A valine on an exposed strand of ThiS, a thiamine biosynthesis protein from Chloroflexota, sits in the middle of the site this nanobody covers. Around it lie alanines, glycines and other valines, with a glutamate and a lysine on the same strand.

Target sequence: MRETKITVNGEDQPYREQTVAELLAMQGIAPDQAGIAVAVNGKVIVRGRWQEHRLQPNDRVEIVKAVAGG

Starting nanobody: EVQLVESGGGLVQPGGSLRLSCAASGFTFGEANMSWVRQAPGKGLEWVAFILKWNKYTDYVDSVKGRFTISRDNAKKSLYLQMNSLRAEDTAVYYCAKGSFTRLGGDSRGQGTLVTVSS

Predicted starting complex, target first:
Amino acid sequence: MRETKITVNGEDQPYREQTVAELLAMQGIAPDQAGIAVAVNGKVIVRGRWQEHRLQPNDRVEIVKAVAGG
Amino acid sequence: EVQLVESGGGLVQPGGSLRLSCAASGFTFGEANMSWVRQAPGKGLEWVAFILKWNKYTDYVDSVKGRFTISRDNAKKSLYLQMNSLRAEDTAVYYCAKGSFTRLGGDSRGQGTLVTVSS
């Protein structure tokens, strides 16, 4: 599990060949959901590029998910 | 200590505009994600918009997209919300919050500024 990795919000997980969109889907995040941002290594990956941006080993991924009202 | 002071609220007719401001101190403003949240009478807090430290990336709750614009001036340590085409449903106390509102009650916020949209 620790041979190759990415971090997501500061927590390690195994690297897998996947796009930003696929990582978000694993988090239960819909592609059109408001209040979502993703940065990889300090650079924002805009929503229009989520399906095409492939993560690399050792990427630092930060997912911002605003809490909907409630 | 973090201090956030909102201003610019008031009474406005439907279709009108207001610009809210937030003066920040007590933290490195340019390294913080910032947000506006609101609380309508008798309702819970609702996230309205955030602006991130990375490239000033923004997003909005669907109900305000195209009408509201969040912005920041890192040199002045200020956060803004331009509100156009206001509707009665936008009536709320608006709060400036340090952070992107990822947890209810977890982020520092100011005292709020009241926006009333009424005929």

Numbering runs sequentially along each chain, without an antibody scheme. That valine is target V64, and at the start it meets binder F50 and L52. Their CDR2 neighbours W54, Y57 and D59 also touch the target, as does framework W47. Mutations are always in the binder, and each step is compared with the working design, the best so far. All structures and binding effects here are computed predictions, not experimental measurements.

## Step 1: CDR2 and CDR3

What is K56G/G99V likely to do to binding?

Result: Likely enhance it, and this becomes the working design.

In CDR3, G99 has no lasting contact, whereas valine rests against target V64 and A66. Position 56 in CDR2 stays clear of the target either way. The binder shifts: F50 trades target V64 for I36, Y57 leaves target A37, and D59 loses its hydrogen bond to target G35. The new nonpolar contact is a plausible cause, though neither mutation is tested alone.

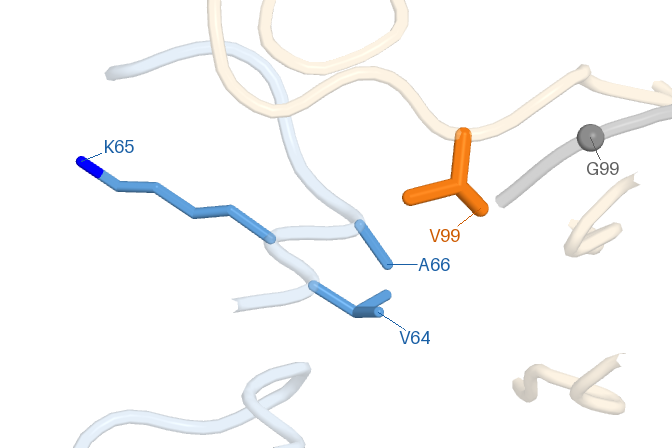
G99V beside target V64, K65 and A66, with the old side chain gray, the new one orange and target residues blue. Throughout, dashed lines are the polar contacts of just the one model drawn; a bond that most other predictions lack is treated as absent in the text.

## Step 2: Leucine at 57

Does Y57L help or hurt?

Result: It hurts predicted binding badly.

The CDR2 tyrosine spans target V44 and V46, while leucine reaches only V44. Other contacts rearrange, with D59 gaining a hydrogen bond to target G35 and a salt bridge to target R47. These apparently cannot make up for the broad ring.

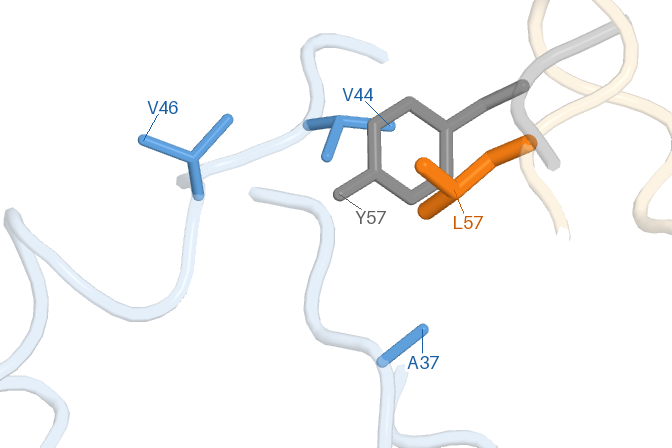
Y57L with target A37, V44 and V46.

## Step 3: Positions 50 and 104

Is F50W/L104G a favourable change?

Result: No, it is predicted to be unfavourable.

Tryptophan keeps F50's contacts with target G35, I36 and A37 and adds V64, K65 and A66. But the binder shifts, separating W47 from target A34 and F101 from target N9. In CDR3, glycine gives up L104's faint touch on target V67. Either mutation could be responsible; more contact need not mean a better fit.

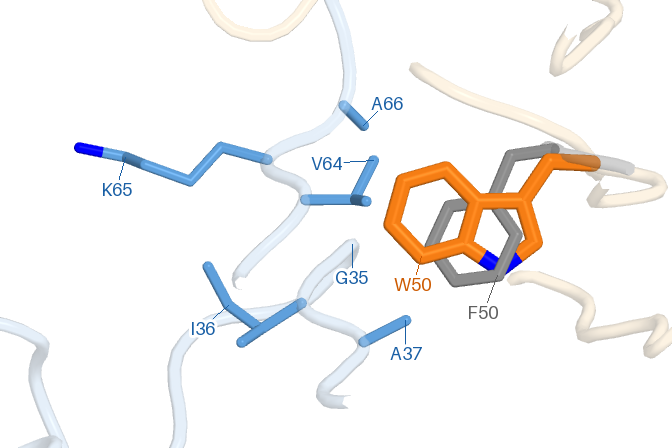
F50W among target G35 to A37 and V64 to A66.

## Step 4: Asparagine at 100

Does S100N impair binding?

Result: No; predicted binding is left about the same.

This CDR3 serine makes no steady contact, and asparagine only grazes target K65, probably too lightly to matter. The working design keeps serine.

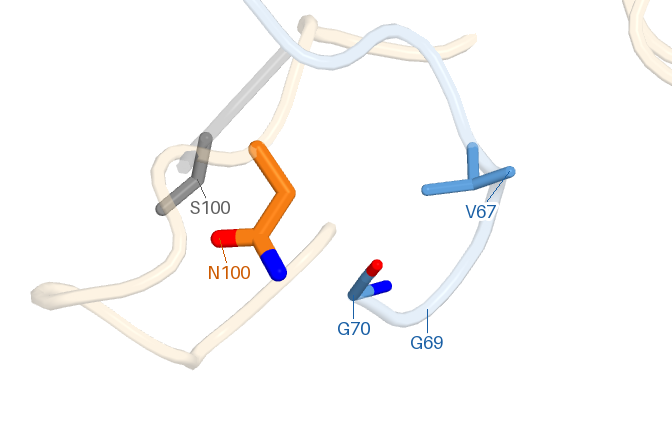
S100N near target V67, G69 and G70.

## Step 5: Threonine at 50

Is F50T affinity-enhancing, affinity-reducing or neutral?

Result: Strongly affinity-reducing, by prediction.

F50 lies across target G35, I36 and A37, and with threonine the binder cannot be placed reliably. Glycine and alanine leave backbone accessible to a flat ring, which a short, polar side chain probably cannot replace.

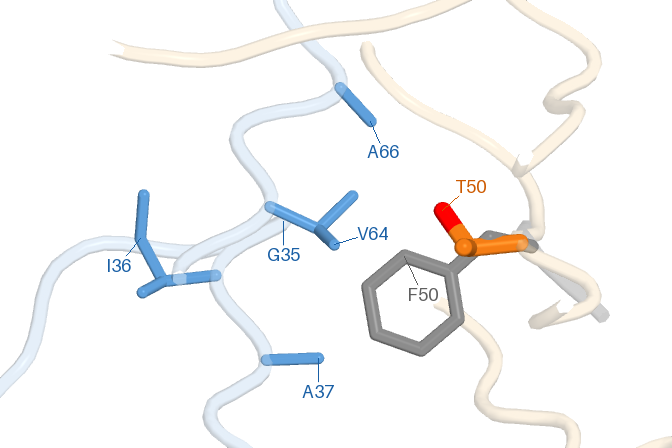
F50T facing target G35, I36, A37, V64 and A66.

## Step 6: Isoleucine at 57

How does Y57I affect affinity?

Result: Computed affinity decreases sharply.

Tyrosine's contacts with target V44 and V46 give way to an uncertain binding arrangement. Isoleucine is hydrophobic, like leucine, so hydrophobicity alone seems insufficient here.

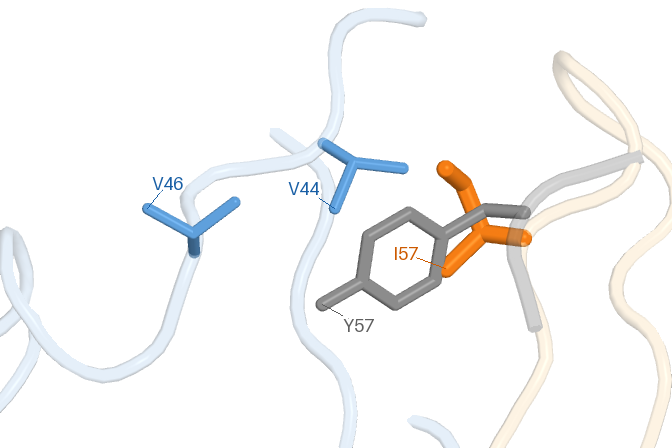
Y57I beside target V44 and V46.

## Step 7: Histidine at 33

What is N33H likely to do to binding?

Result: Likely diminish it.

In CDR1, asparagine just brushes target V64, and histidine presses more fully against it. Meanwhile Y57 gains target A37 and W54 loses target G42. The larger side chain may disturb CDR2's fit, though the contacts give no clear explanation.

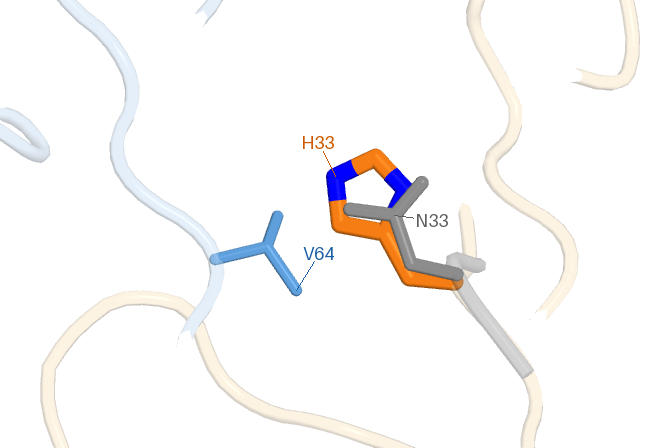
N33H next to target V64.

## Step 8: Tyrosine at 52

Does L52Y help or hurt?

Result: It is predicted to hurt a great deal.

Leucine makes a compact, nonpolar contact with target V64. With tyrosine, no dependable complex emerges, perhaps because the longer ring has no room.

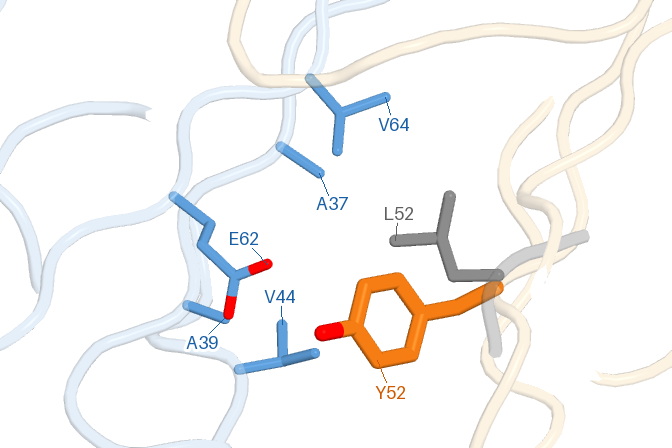
L52Y laid onto the earlier design's pose, with target A37, A39, V44, E62 and V64.

## Step 9: Positions 57 and 101

Would Y57G/F101Y favour binding?

Result: No, the prediction is highly unfavourable.

Glycine removes the ring covering target V44 and V46, while tyrosine adds a hydroxyl to the CDR3 ring that meets target N9. The binder's placement becomes uncertain. Earlier steps cast suspicion on Y57G, but F101Y's share is unknown.

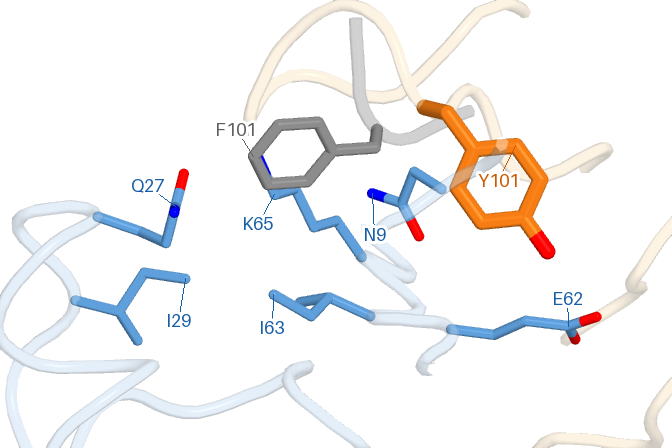
F101Y with target N9, Q27, I29, E62, I63 and K65.

## Step 10: Asparagine at 54

Does W54N impair binding?

Result: Yes, modelled binding is severely impaired.

W54 stretches over target A39, G42, V44, E62 and V64, bridging neighbouring strands. Small, polar asparagine presumably cannot cover that surface, and the variant has no convincing bound structure.

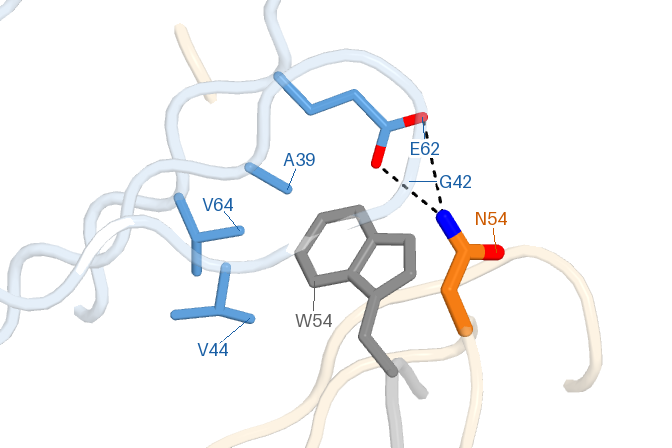
W54N opposite target A39, G42, V44, E62 and V64.

## Step 11: Positions 35 and 101

How should S35G/F101L be categorised?

Result: As strongly affinity-reducing in the prediction.

Beforehand, CDR1's S35 skims target A66 and F101 leans on target N9. Afterwards, the binder has no reliable position. Those modest contacts do not explain so large a loss.

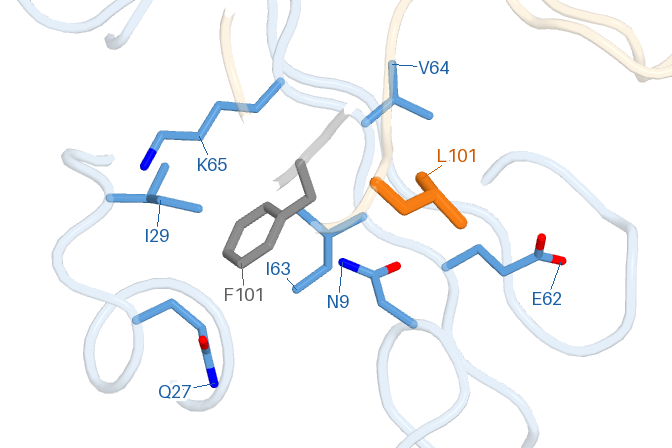
F101L laid onto the earlier design's pose, near target N9, Q27, I29 and E62 to K65.

## Step 12: Tryptophan at 52

What is the effect of L52W on affinity?

Result: Predicted affinity falls steeply.

Again an aromatic replaces the leucine against target V64, and again the complex is poorly defined. Together, tyrosine and tryptophan suggest a size limit here.

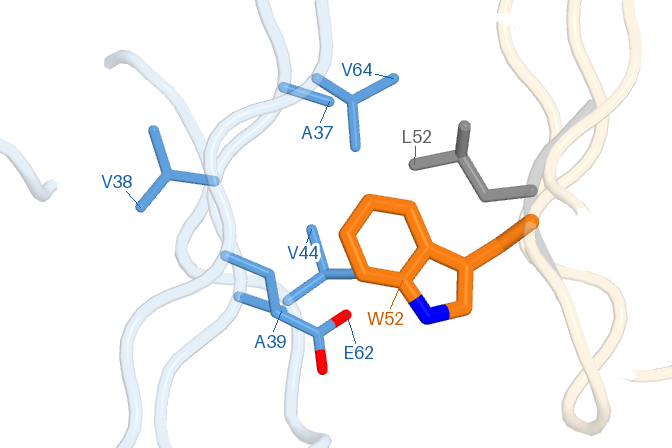
L52W among target A37 to A39, V44, E62 and V64.

## Step 13: Methionine at 57

What is Y57M likely to do to binding?

Result: Likely diminish it greatly.

Methionine holds target V44 but misses V46, although D59 gains a hydrogen bond to the backbone of target G35. Even a long, flexible side chain seems a poor substitute for tyrosine's ring.

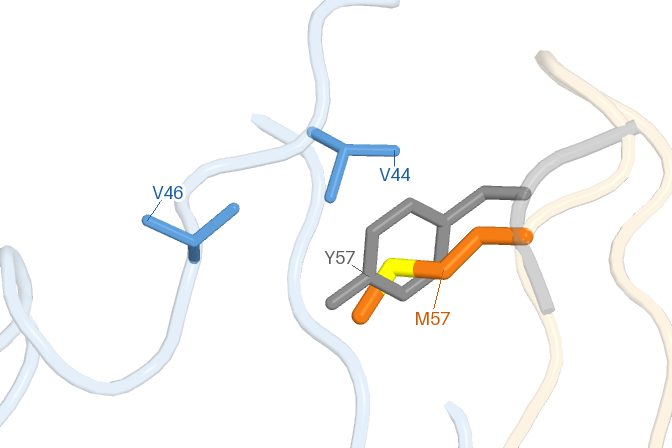
Y57M beside target V44 and V46.

## Step 14: Isoleucine at 106

Does G106I help or hurt?

Result: It helps predicted binding and joins the working design.

Where glycine has no steady contact, isoleucine lightly touches target K65, A66 and V67. More happens nearby as the binder shifts. Framework L45 meets target A68, L104 settles against target I63, and G105 forms a backbone-to-backbone hydrogen bond with target K65. Isoleucine is far less flexible than glycine, so it may help by holding CDR3 alongside the target strand.

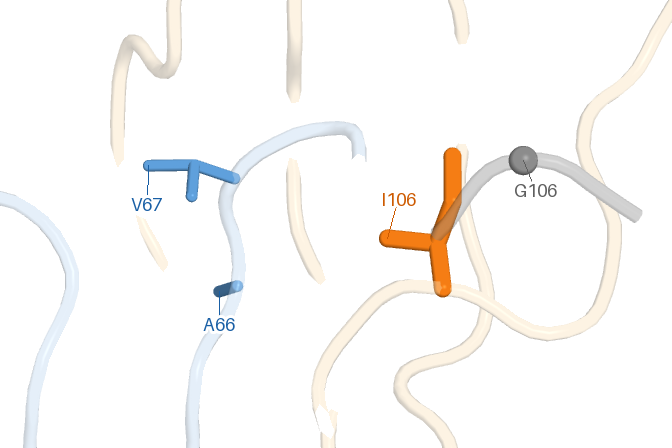
G106I near target A66 and V67, with the old binder laid onto the new pose.

## Step 15: Two glycines

Is W54G/L104G favourable for binding?

Result: No, it is expected to be very unfavourable.

The pair strips away W54's broad cover, including target V44 and V64, and L104's contacts with target I63 and K65. No trustworthy placement remains. Lost packing in both loops is a likely cause, but their contributions cannot be separated.

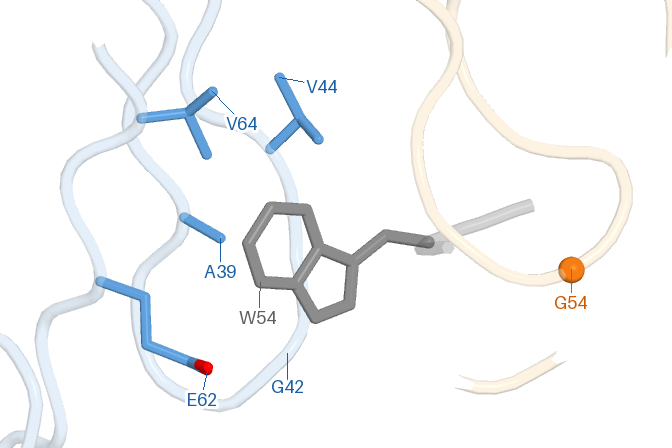
W54G laid onto the earlier design's pose, with target A39, G42, V44, E62 and V64.

## Step 16: Positions 50 and 54

Does F50T/W54N impair binding?

Result: Yes, predicted binding is heavily impaired.

The rings over target G35 to A37 and around target V44 both go, leaving the complex uncertain. Each mutation is damaging alone, and the new CDR3 contacts apparently cannot rescue the pair.

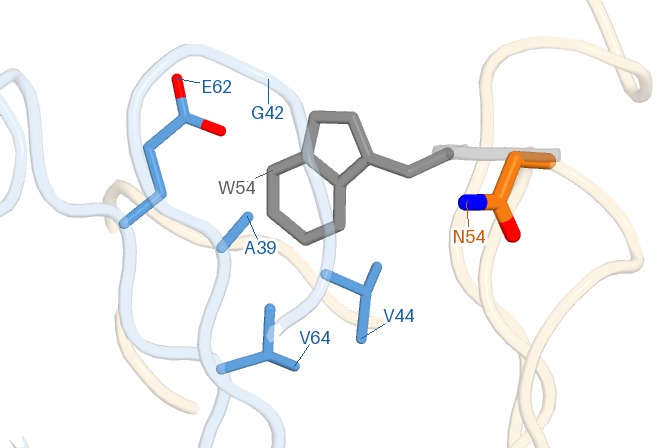
W54N with target A39, G42, V44, E62 and V64.

## Step 17: Threonine at 101

Is F101T affinity-enhancing, affinity-reducing or neutral?

Result: Affinity-enhancing, as modelled, and it is carried forward.

By now F101 lies against target E62, whereas threonine merely brushes target N9. F50 regains target V64, and L45 loses target A68. A small polar residue may suit this polar edge better, or may let the centre settle; the contacts do not decide between these.

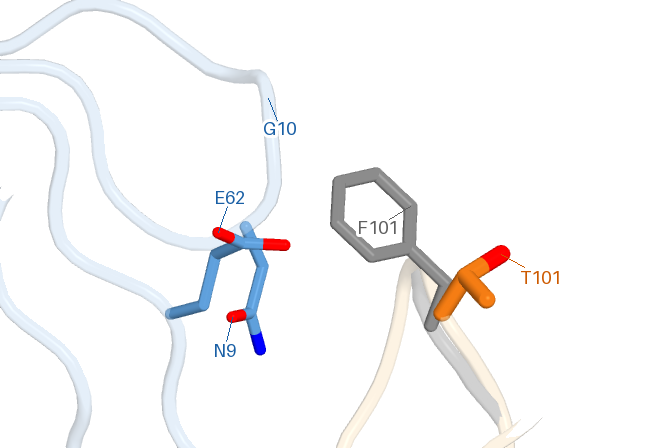
F101T near target N9, G10 and E62.

## Step 18: Positions 99 and 101

How does V99F/T101Q affect affinity?

Result: Computed affinity decreases.

Phenylalanine extends valine's contact with target A66 to V64 and K65. Glutamine loses the light touch on target N9, and W47 parts from target V67. Crowding at 99 is possible, but neither mutation is isolated.

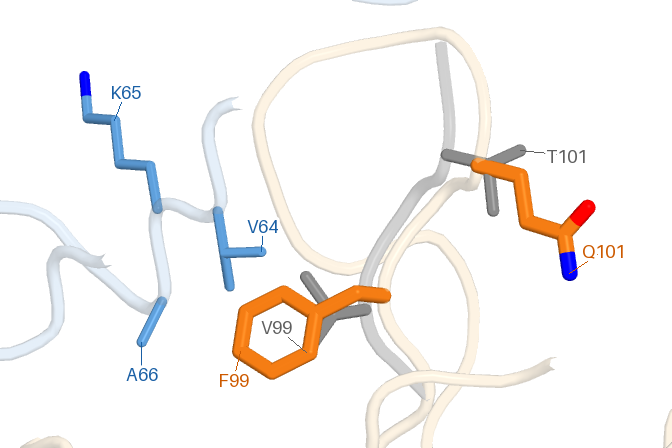
V99F/T101Q with target V64, K65 and A66.

## Step 19: Positions 101 and 105

What is T101I/G105Y likely to do to binding?

Result: Likely diminish it severely.

Isoleucine gains a backbone hydrogen bond to target N9 and contacts target V64, but F50 and L52 both lose that valine. Tyrosine only grazes target K65, without G105's backbone hydrogen bond. The new contacts seem to cost more valuable ones.

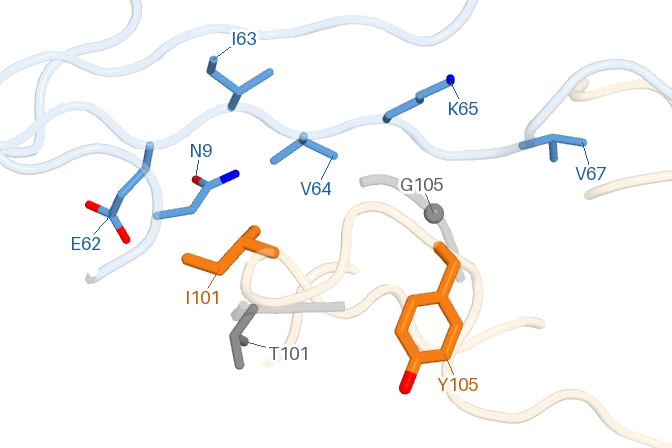
T101I/G105Y among target N9, E62 to K65 and V67.

## What this target wants

The best design overall comes from step 17. It carries K56G/G99V/F101T/G106I and ranks far above the start in predicted binding, with a confidently modelled interface.

Final sequence: EVQLVESGGGLVQPGGSLRLSCAASGFTFGEANMSWVRQAPGKGLEWVAFILKWNGYTDYVDSVKGRFTISRDNAKKSLYLQMNSLRAEDTAVYYCAKVSTTRLGIDSRGQGTLVTVSS

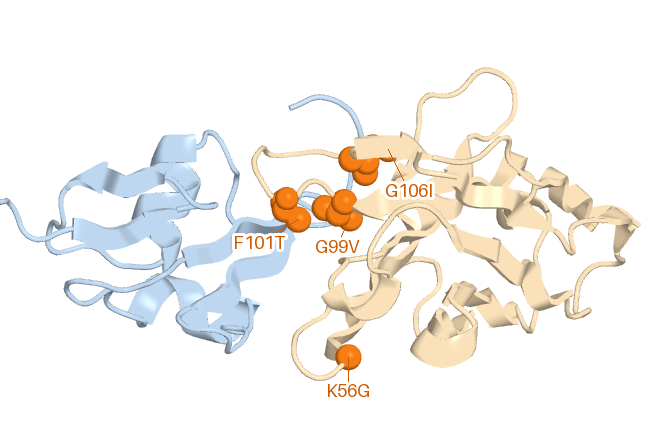
The whole final complex, with the target pale blue, the binder pale orange and side chains that differ from the start as orange spheres.

The predictions favour broad CDR2 rings over the target's small, nonpolar residues: F50 on target G35 to A37, W54 across target A39, G42, V44, E62 and V64, and Y57 on target V44 and V46. Between them, compact L52 meets target V64. Framework W47 covers target A34, G35, A66 and V67, and binder K53 forms a salt bridge with target E62.

In CDR3, they favour aliphatic side chains, with V99 and I106 against target A66 and L104 against target I63 and K65. Threonine is preferred to phenylalanine at 101, and G105 supplies a backbone hydrogen bond to target K65.

They argue against removing the rings at binder positions 50, 54 and 57, or introducing rings at 33 and 52. Extra bulk at 50, 99 and 105 also looks risky, although that evidence comes only from paired mutations.